Substitutions in a minibinder against an HTH cro/C1-type domain-containing protein

An arginine on a loop just beyond a helix is the landmark of this site on the target, an HTH cro/C1-type domain-containing protein. The neighbouring helices present more arginines, several glutamates, a leucine and a threonine. Every structure here is modelled, and every outcome is a prediction drawn from the modelled interface rather than a measurement.

Target sequence: MGRMVRTPLTPEERERGERLGLLLREARGGRSMAEVAAAAGVSAETLRKIETGRAPTPAFFTVAALAGALGLSMDDLVARCALVPV

Starting binder, 93 residues: SRAMIAQRAINIAYHVVDALEAEGEKALAKELEDLLDGGDFYPDKDGRLMVKIERGGETVTLDFNLTVADLKTKTFDEQVDVAYEVFERFLNQ

A model of the two together, with the target as the first chain:
């Protein structure tokens, strides 16, 4: 890597975060990030960073709160994030 | 999947924002971030990664200069490097 951005992630970590971001964005649908973040008790910027891949390894309880706000099962979310074809 | 390709394009573009900031180009990074926040990311019919944005009231389509094949053959950092050159050039127009 010729750029000093942040500590590099492994491909697996980045891809897992990518899928998490997609799943949260799809589940959010037409609701605003502010609405969902408020329901989860997290900042809108936190949700935005997760959805855009800038925070690909968010804290467990942040994900749990977002999943609760979006009506997602944590077991299903974990399984879907871990199964990323390359 | 078309959805996963669009998500990769989103991730690449926002990492370009981070890369611009790391290079000291804070104003360009902020401008790009604001443009991308309203962007529509997709692969075109030829598999090229694209984003439609609004700048100055006009719709502009940015070509990442990356294809779906590049996503399989380049590392993520290389993908960001390719997009960085195109996005930086666009911002300076």
């Amino acid at each position: 890597m010729g750029r000093m951005v942040r500590t590099p992630l492994t491909p697996e970590e980045r891809e897992r975060g990518e899928r998490l971001g997609l799943l949260l964005r799809e589940a959010r649908g037409g609701r605003s990030m502010a609405e969902v973040a408020a329901a989860a008790g997290v900042s809108a910027e936190t949700l935005r960073k997760i959805e855009t891949g800038r925070a690909p390894t968010p804290a467990f309880f942040t994900v749990a709160a977002l999943a609760g706000a979006l009506g997602l099962s944590m077991d299903d979310l974990v399984a879907r994030c871990a199964l990323v074809p390359v | 999947s078309r959805a996963m390709i669009a998500q990769r394009a989103i991730n690449i573009a926002y990492h370009v924002v981070d890369a611009l900031e790391a290079e000291g180009e804070k104003a360009l990074a902020k401008e790009l971030e604001d443009l991308l926040d309203g962007g529509d990311f997709y692969p075109d019919k030829d598999g090229r990664l694209m984003v439609k944005i609004e700048r100055g009231g006009e719709t502009v389509t940015l070509d990442f200069n990356l294809t779906v094949a590049d996503l399989k053959t380049k590392t993520f950092d290389e993908q960001v490097d390719v997009a960085y050159e195109v996005f930086e050039r666009f911002l300076n127009q």

The binder's first helix lies across the site, running from target Leu22 and Glu18 past Thr52 to the loop arginine, Arg54. Its second helix brings acidic side chains to target Arg48 and Arg54, and its fourth touches target Arg14. Each mutant is built on and compared with the baseline, the best design so far. Substitutions always refer to the binder.

Mutant 1. Q7M+E33Q+Y84R alters three helices. Binder Gln7, in the first, lies against target Glu18 and Leu22 and hydrogen-bonds to Arg25 and the Glu51 backbone. Binder Glu33, in the second, forms salt bridges with target Arg48 and Arg54 near the like-charged Glu45, while binder Tyr84, in the fourth, has no lasting contact. The mutant underperforms in silico and is dropped. Met7 keeps the packing and adds target Thr52, Gln33 only grazes Arg54, and binder Ala3 and Met4 slip off Leu22. Losing the Gln7 hydrogen bonds is a plausible cost.

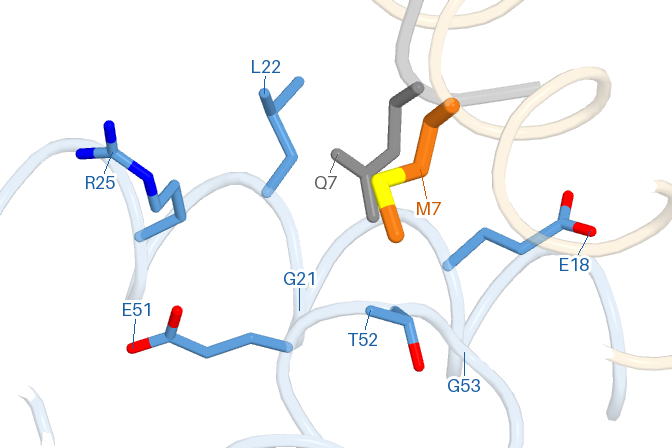
Q7M beside target Glu18, Leu22, Arg25 and Glu51, with the old side chain gray, the new one orange and target residues blue. Only one of the repeated predictions is pictured each time, with dashes for its possible hydrogen bonds; some don't hold up in repeat predictions, and the text doesn't count them.

Mutant 2. A3W+E33D enlarges binder Ala3, which rests on target Leu22 early in the first helix, and shortens the acid bridging target Arg48 and Arg54. In silico it underperforms by a wide margin, so the baseline stays. The binder cannot be placed reliably, leaving no contacts to show which substitution is responsible.

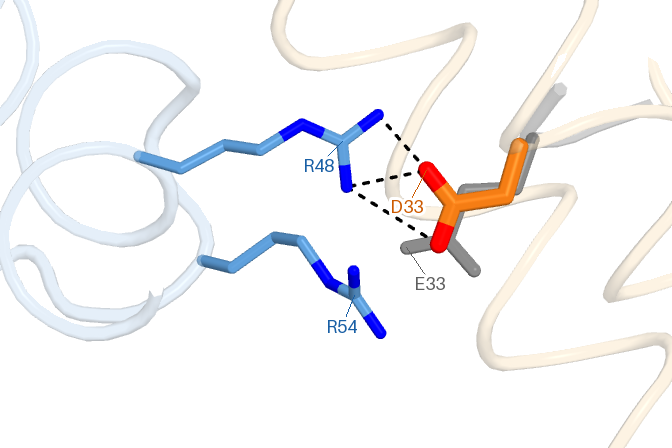
E33D with target Arg48 and Arg54.

Mutant 3. Q7L+R8K+N11I changes three first-helix residues around target Glu18. Binder Gln7, Arg8 and Asn11 all touch it, and Arg8 also pairs with its charge. This combination underperforms heavily in silico and is discarded. Its binding mode is uncertain, but surrounding a carboxylate with hydrocarbon in place of amides would be expected to cost affinity.

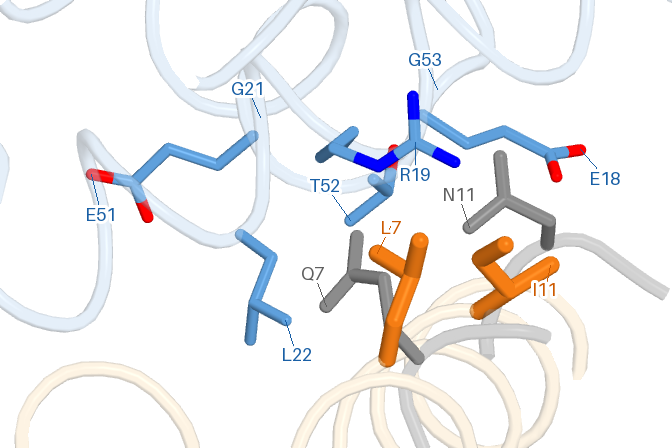
Q7L and N11I near target Glu18, Leu22, Glu51 and Thr52.

Mutant 4. N11S+A69E trims binder Asn11, which sits against target Glu18, and adds a charge at Ala69, a third-helix residue with no stable contact. The mutant outperforms the starting design in silico and becomes the baseline. Ser11 hydrogen-bonds to target Glu18 and meets Gly53. Binder Gln7 gains a bond to the Glu18 backbone and binder Glu21 a salt bridge to target Arg54, although Glu33 releases Arg48 and Ala3 loosens from Leu22. The small hydroxyl side chain probably lets the helix seat better, but its effect is not separated from that of A69E.

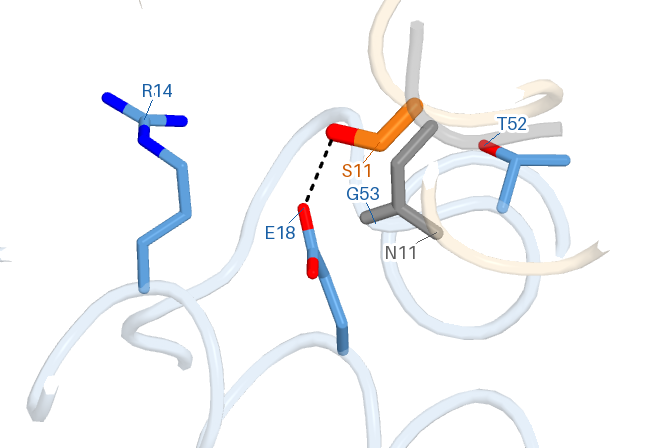
N11S among target Arg14, Glu18, Thr52 and Gly53.

Mutant 5. Y14F+E21N takes the hydroxyl from binder Tyr14, which lies over target Thr52 and Arg54, and the charge from Glu21, a partner of Arg54 farther along the first helix. The pair underperforms in silico and is not kept. Phe14 retains the ring contacts and adds target Arg48, which also regains its bridge to binder Glu33, but Asn21 makes no steady contact. The lost salt bridge, the missing hydroxyl or both may outweigh those gains.

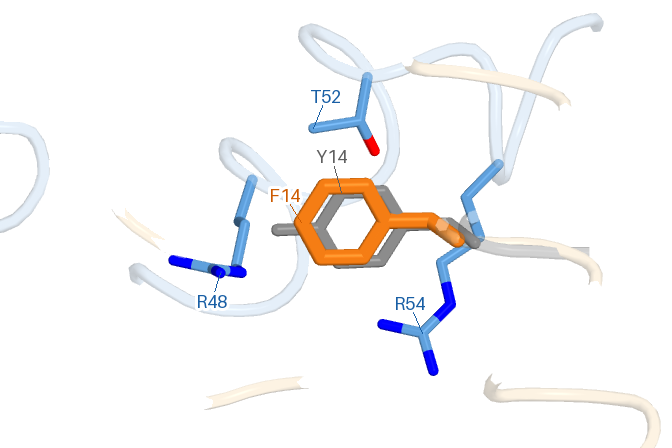
Y14F against target Arg48, Thr52 and Arg54.

Mutant 6. A3L+E33D replaces binder Ala3, now only brushing target Leu22, and Glu33, now paired with target Arg54 alone. The result underperforms in silico, and the baseline holds. Leu3 gets no more purchase on Leu22 than alanine does, while Asp33 bridges both Arg48 and Arg54. These contacts do not explain the decline.

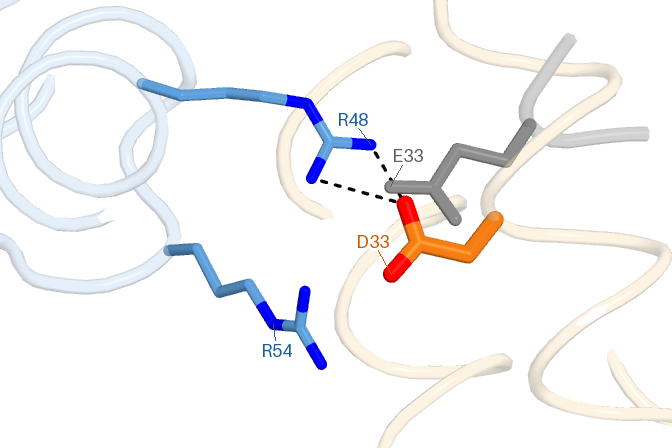
E33D beside target Arg48 and Arg54.

Mutant 7. A3L+E33Y again puts leucine at the fringe of target Leu22, this time with an aromatic ring in place of the acid that pairs with target Arg54. It underperforms severely in silico and is set aside, with no dependable model of the complex. Since it differs from mutant 6 only at position 33, tyrosine appears less suitable there than aspartate, perhaps because of its bulk.

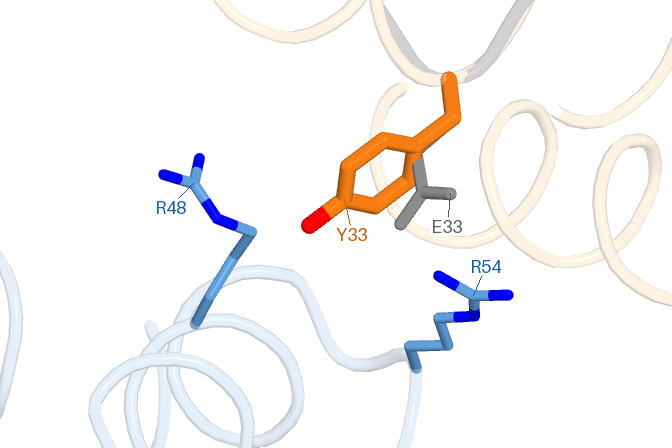
E33Y laid onto the earlier design's pose, with target Arg48 and Arg54.

Mutant 8. Y14F+N92Q combines removal of the hydroxyl over target Thr52 and Arg54 with a conservative change at binder Asn92, which has no regular contact from the end of the fourth helix. In silico the mutant underperforms, and neither substitution is retained. Phe14 covers the same target residues, yet binder Glu21 loses its bridge to Arg54. The hydroxyl may help to position that arginine, though a contribution from N92Q cannot be excluded.

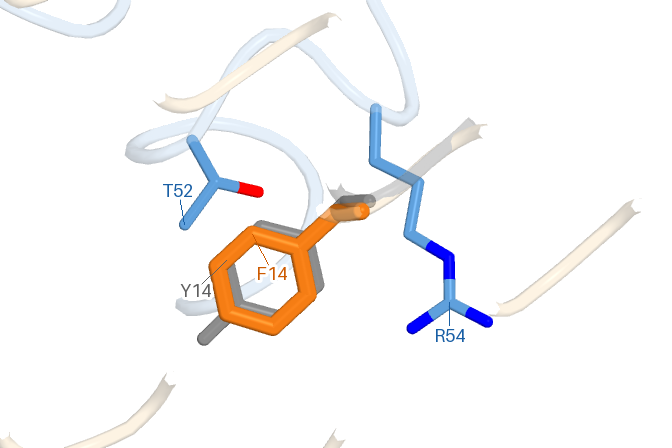
Y14F over target Thr52 and Arg54.

Mutant 9. M4Q+Y14T+E33D makes binder Met4 polar where it lies along target Glu18, Arg19 and Leu22. It also removes the ring over Thr52 and Arg54 and shortens an acid paired with Arg54. This mutant underperforms greatly in silico and goes no further. No trustworthy pose emerges, but weaker packing at two points on the first helix is a reasonable guess.

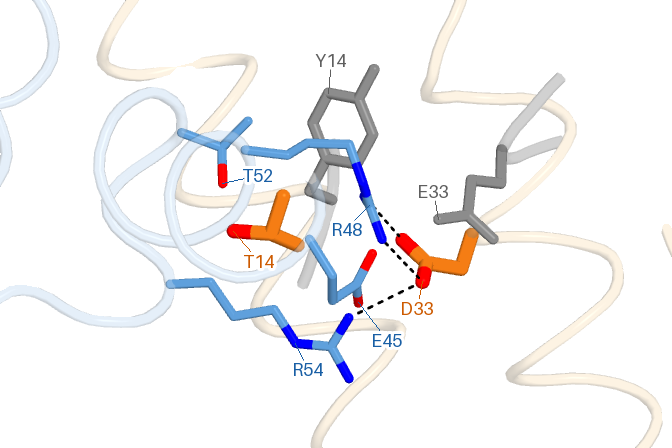
E33D and Y14T with target Glu45, Arg48, Thr52 and Arg54.

Mutant 10. A3Q+Y14E+E21F lengthens binder Ala3 at the edge of target Leu22, turns the ring on Thr52 and Arg54 into an acid, and turns Glu21, bridged to Arg54, into a ring. It markedly underperforms in silico, leaving the baseline unchanged. The placement is unresolved. Possibly Arg54 needs its aromatic and acidic partners in their original positions.

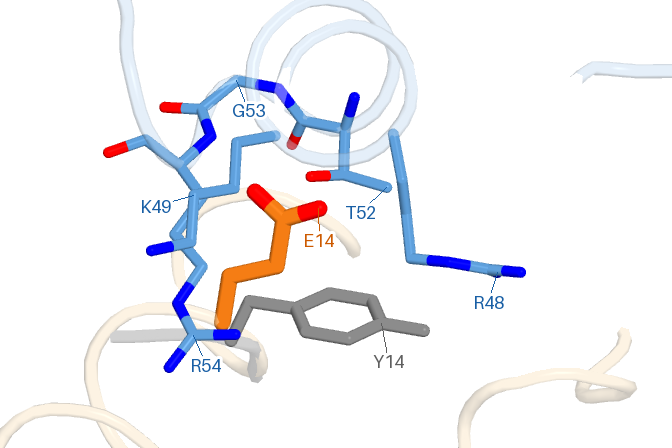
Y14E laid onto the earlier design's pose, near target Arg48, Thr52 and Arg54.

Mutant 11. E33H+F76L exchanges an acidic partner of target Arg54 for histidine and replaces binder Phe76, the fourth-helix contact with target Arg14. The design underperforms by a large margin in silico and is abandoned. It has no reliable pose. Leucine lacks the flat face that an aromatic ring offers arginine, which may matter, but the histidine could equally be responsible.

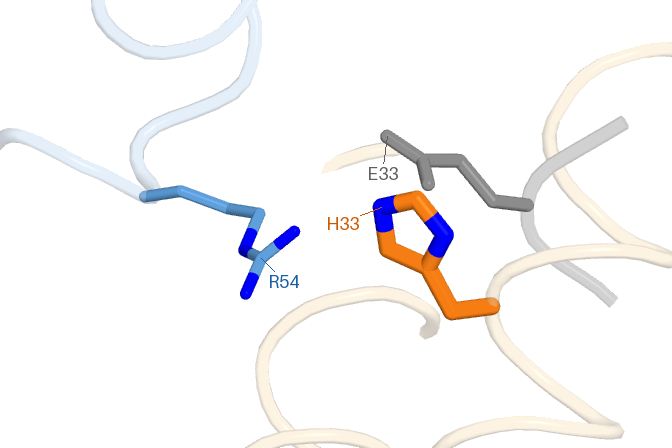
E33H next to target Arg54.

Mutant 12. M4Q+Q7S+S11E reworks the patch around target Glu18. Binder Met4 packs there, Gln7 hydrogen-bonds to the backbone of target Glu18 and Glu51, and Ser11 also bonds to Glu18. In silico this set underperforms sharply and is rejected. The model settles on no clear arrangement. Ser7 is probably too short to span both backbone sites, and Glu11 would bring a negative charge up to the target's carboxylate.

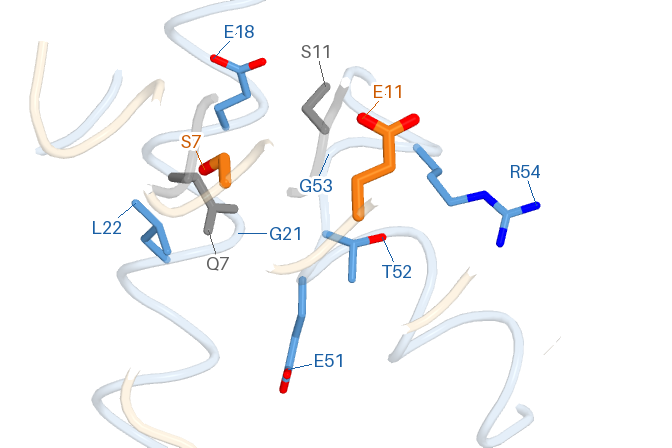
Q7S and S11E near target Glu18, Leu22, Glu51 and Gly53.

Mutant 13. I10V+E21I+E33D shrinks binder Ile10, the first-helix residue resting on target Thr52, and alters two glutamates paired with target Arg54. The mutant underperforms in silico and is not carried forward. Val10 still meets Thr52, but Ile21 hardly reaches Arg54. Asp33 bridges Arg48 and Arg54 while binder Asp37 loses its own bridge to Arg48, so the charge network may be poorer overall.

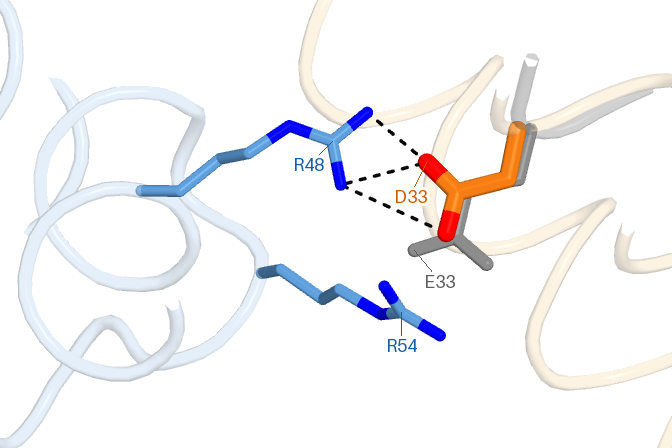
E33D shown with target Arg48 and Arg54.

Mutant 14. H15A+E33A cuts back two neighbours of target Arg54: binder His15, which leans on it from the first helix, and Glu33, which pairs with its charge. The double alanine strongly underperforms in silico, so both original residues stay. Neither alanine holds a target contact, and binder Asp18 also stops packing against Arg54. Stripping several partners from this arginine at once is the likely cause.

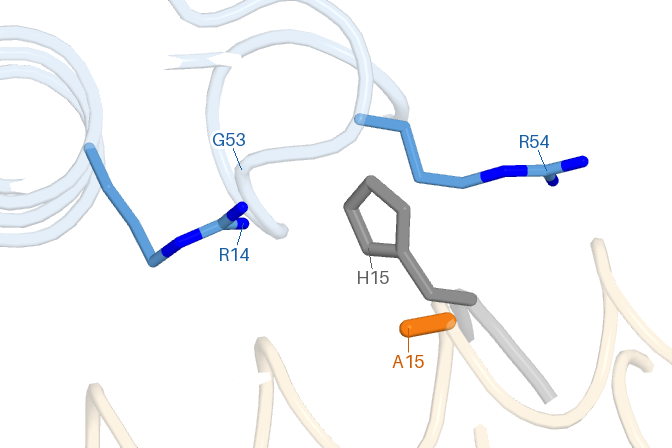
H15A with target Arg14, Gly53 and Arg54.

Mutant 15. I10M+Y14F+E33Q changes binder Ile10 on target Thr52, Tyr14 on Thr52 and Arg54, and Glu33 in its bridge to Arg54. It underperforms in silico, and the baseline stands. Met10 and Phe14 preserve the packing, and Gln33 makes a hydrogen bond to Arg54 instead of a salt bridge. Every mutant containing Y14F has lost ground, which casts suspicion on the missing hydroxyl without isolating it.

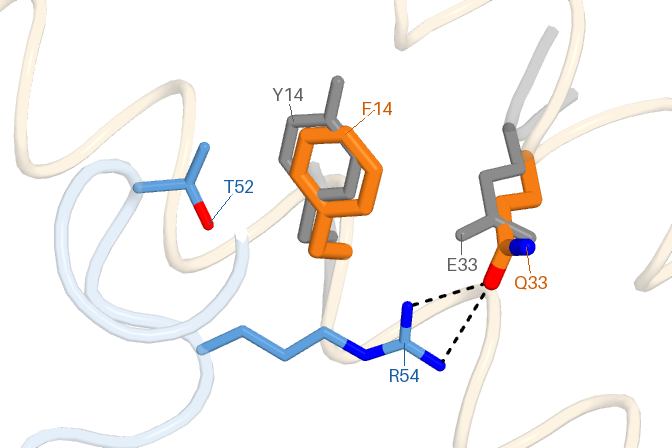
Y14F and E33Q beside target Thr52 and Arg54.

Mutant 16. A22R+F64L involves binder Ala22 in the first helix and Phe64 in a loop, neither in sustained contact with the target. In silico the pair outperforms the baseline, and both substitutions are carried forward. Arg22 and Leu64 make no steady contact either, so the interface offers no explanation. An indirect effect on the binder's fold is possible.

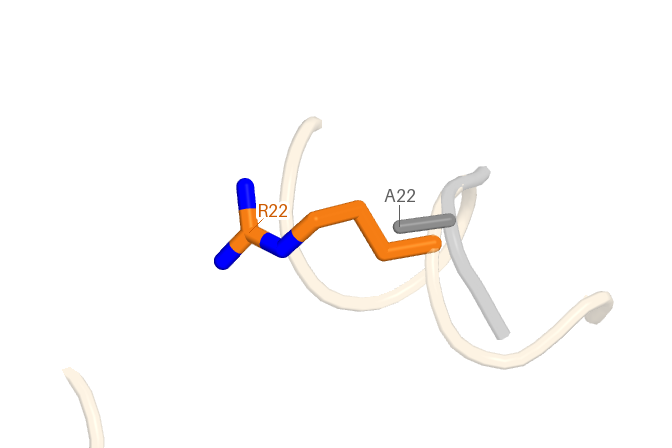
A22R, with no target residue close enough to be drawn.

Mutant 17. A3E+D18E+E33Q adds an acid at binder Ala3, which skims target Leu22, and lengthens binder Asp18, which both packs and forms a salt bridge with target Arg54. It also neutralizes Glu33, paired with Arg54 but close to target Glu45. The mutant outperforms the baseline in silico and replaces it. Glu3 remains marginal, the binder's new Glu18 lies against Arg54 without a salt bridge, and Gln33 rests on target Arg48. Relief of repulsion from Glu45 may help, but E33Q also occurs in mutants 1 and 15, so any benefit depends on, or can be outweighed by, the accompanying substitutions.

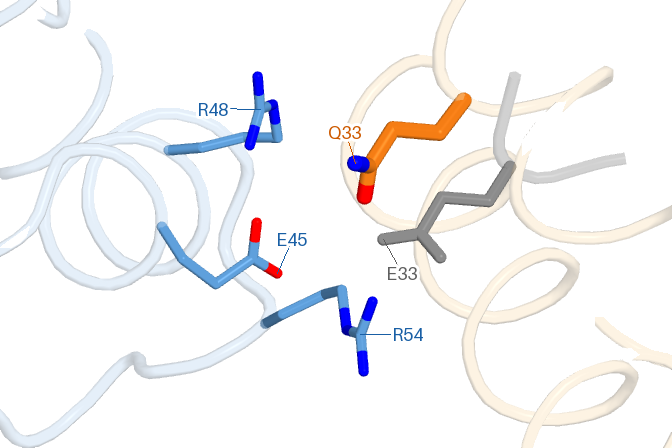
E33Q among target Glu45, Arg48 and Arg54.

The best design overall is mutant 17, which carries A3E+N11S+D18E+A22R+E33Q+F64L+A69E. It far outperforms the starting binder in silico, and its interface is predicted with confidence.

Final sequence: SREMIAQRAISIAYHVVEALEREGEKALAKELQDLLDGGDFYPDKDGRLMVKIERGGETVTLDLNLTVEDLKTKTFDEQVDVAYEVFERFLNQ

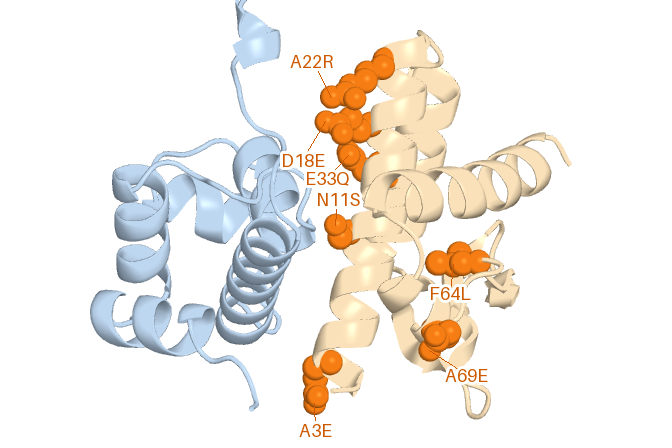
The whole final complex, with the target pale blue, the binder pale orange and side chains that differ from the start as orange spheres.

The predictions favor a first helix that meets target Glu18 with polar side chains: Gln7 reaching the backbone of Glu18 and Glu51, Arg8 supplying the opposite charge, and a small hydrogen-bonding residue, serine, at position 11. Nonpolar packing flanks this patch, with binder Met4 on target Glu18 and Arg19, Ile10 on Thr52, and Phe76 on Arg14.

Target Arg54 is best served in these models by an enclosure of binder residues: tyrosine at 14, histidine at 15, and acids at 18 and 21, the latter forming the salt bridge. Target Arg48 pairs with binder Asp37 and also touches Tyr14 and Gln33. Glutamate or, in the final context, glutamine suits position 33, whereas every mutant with aspartate, alanine, histidine or tyrosine there underperforms.

The predictions also disfavor hydrophobic residues at binder positions 7, 11 and 21, an acid at 11, and the replacements tried for Tyr14, even phenylalanine. All these preferences are inferred from combined substitutions. An added salt bridge is no guarantee of better predicted binding, since mutant 6 gains one and falls behind, while mutant 17 gives up salt bridges and comes out ahead.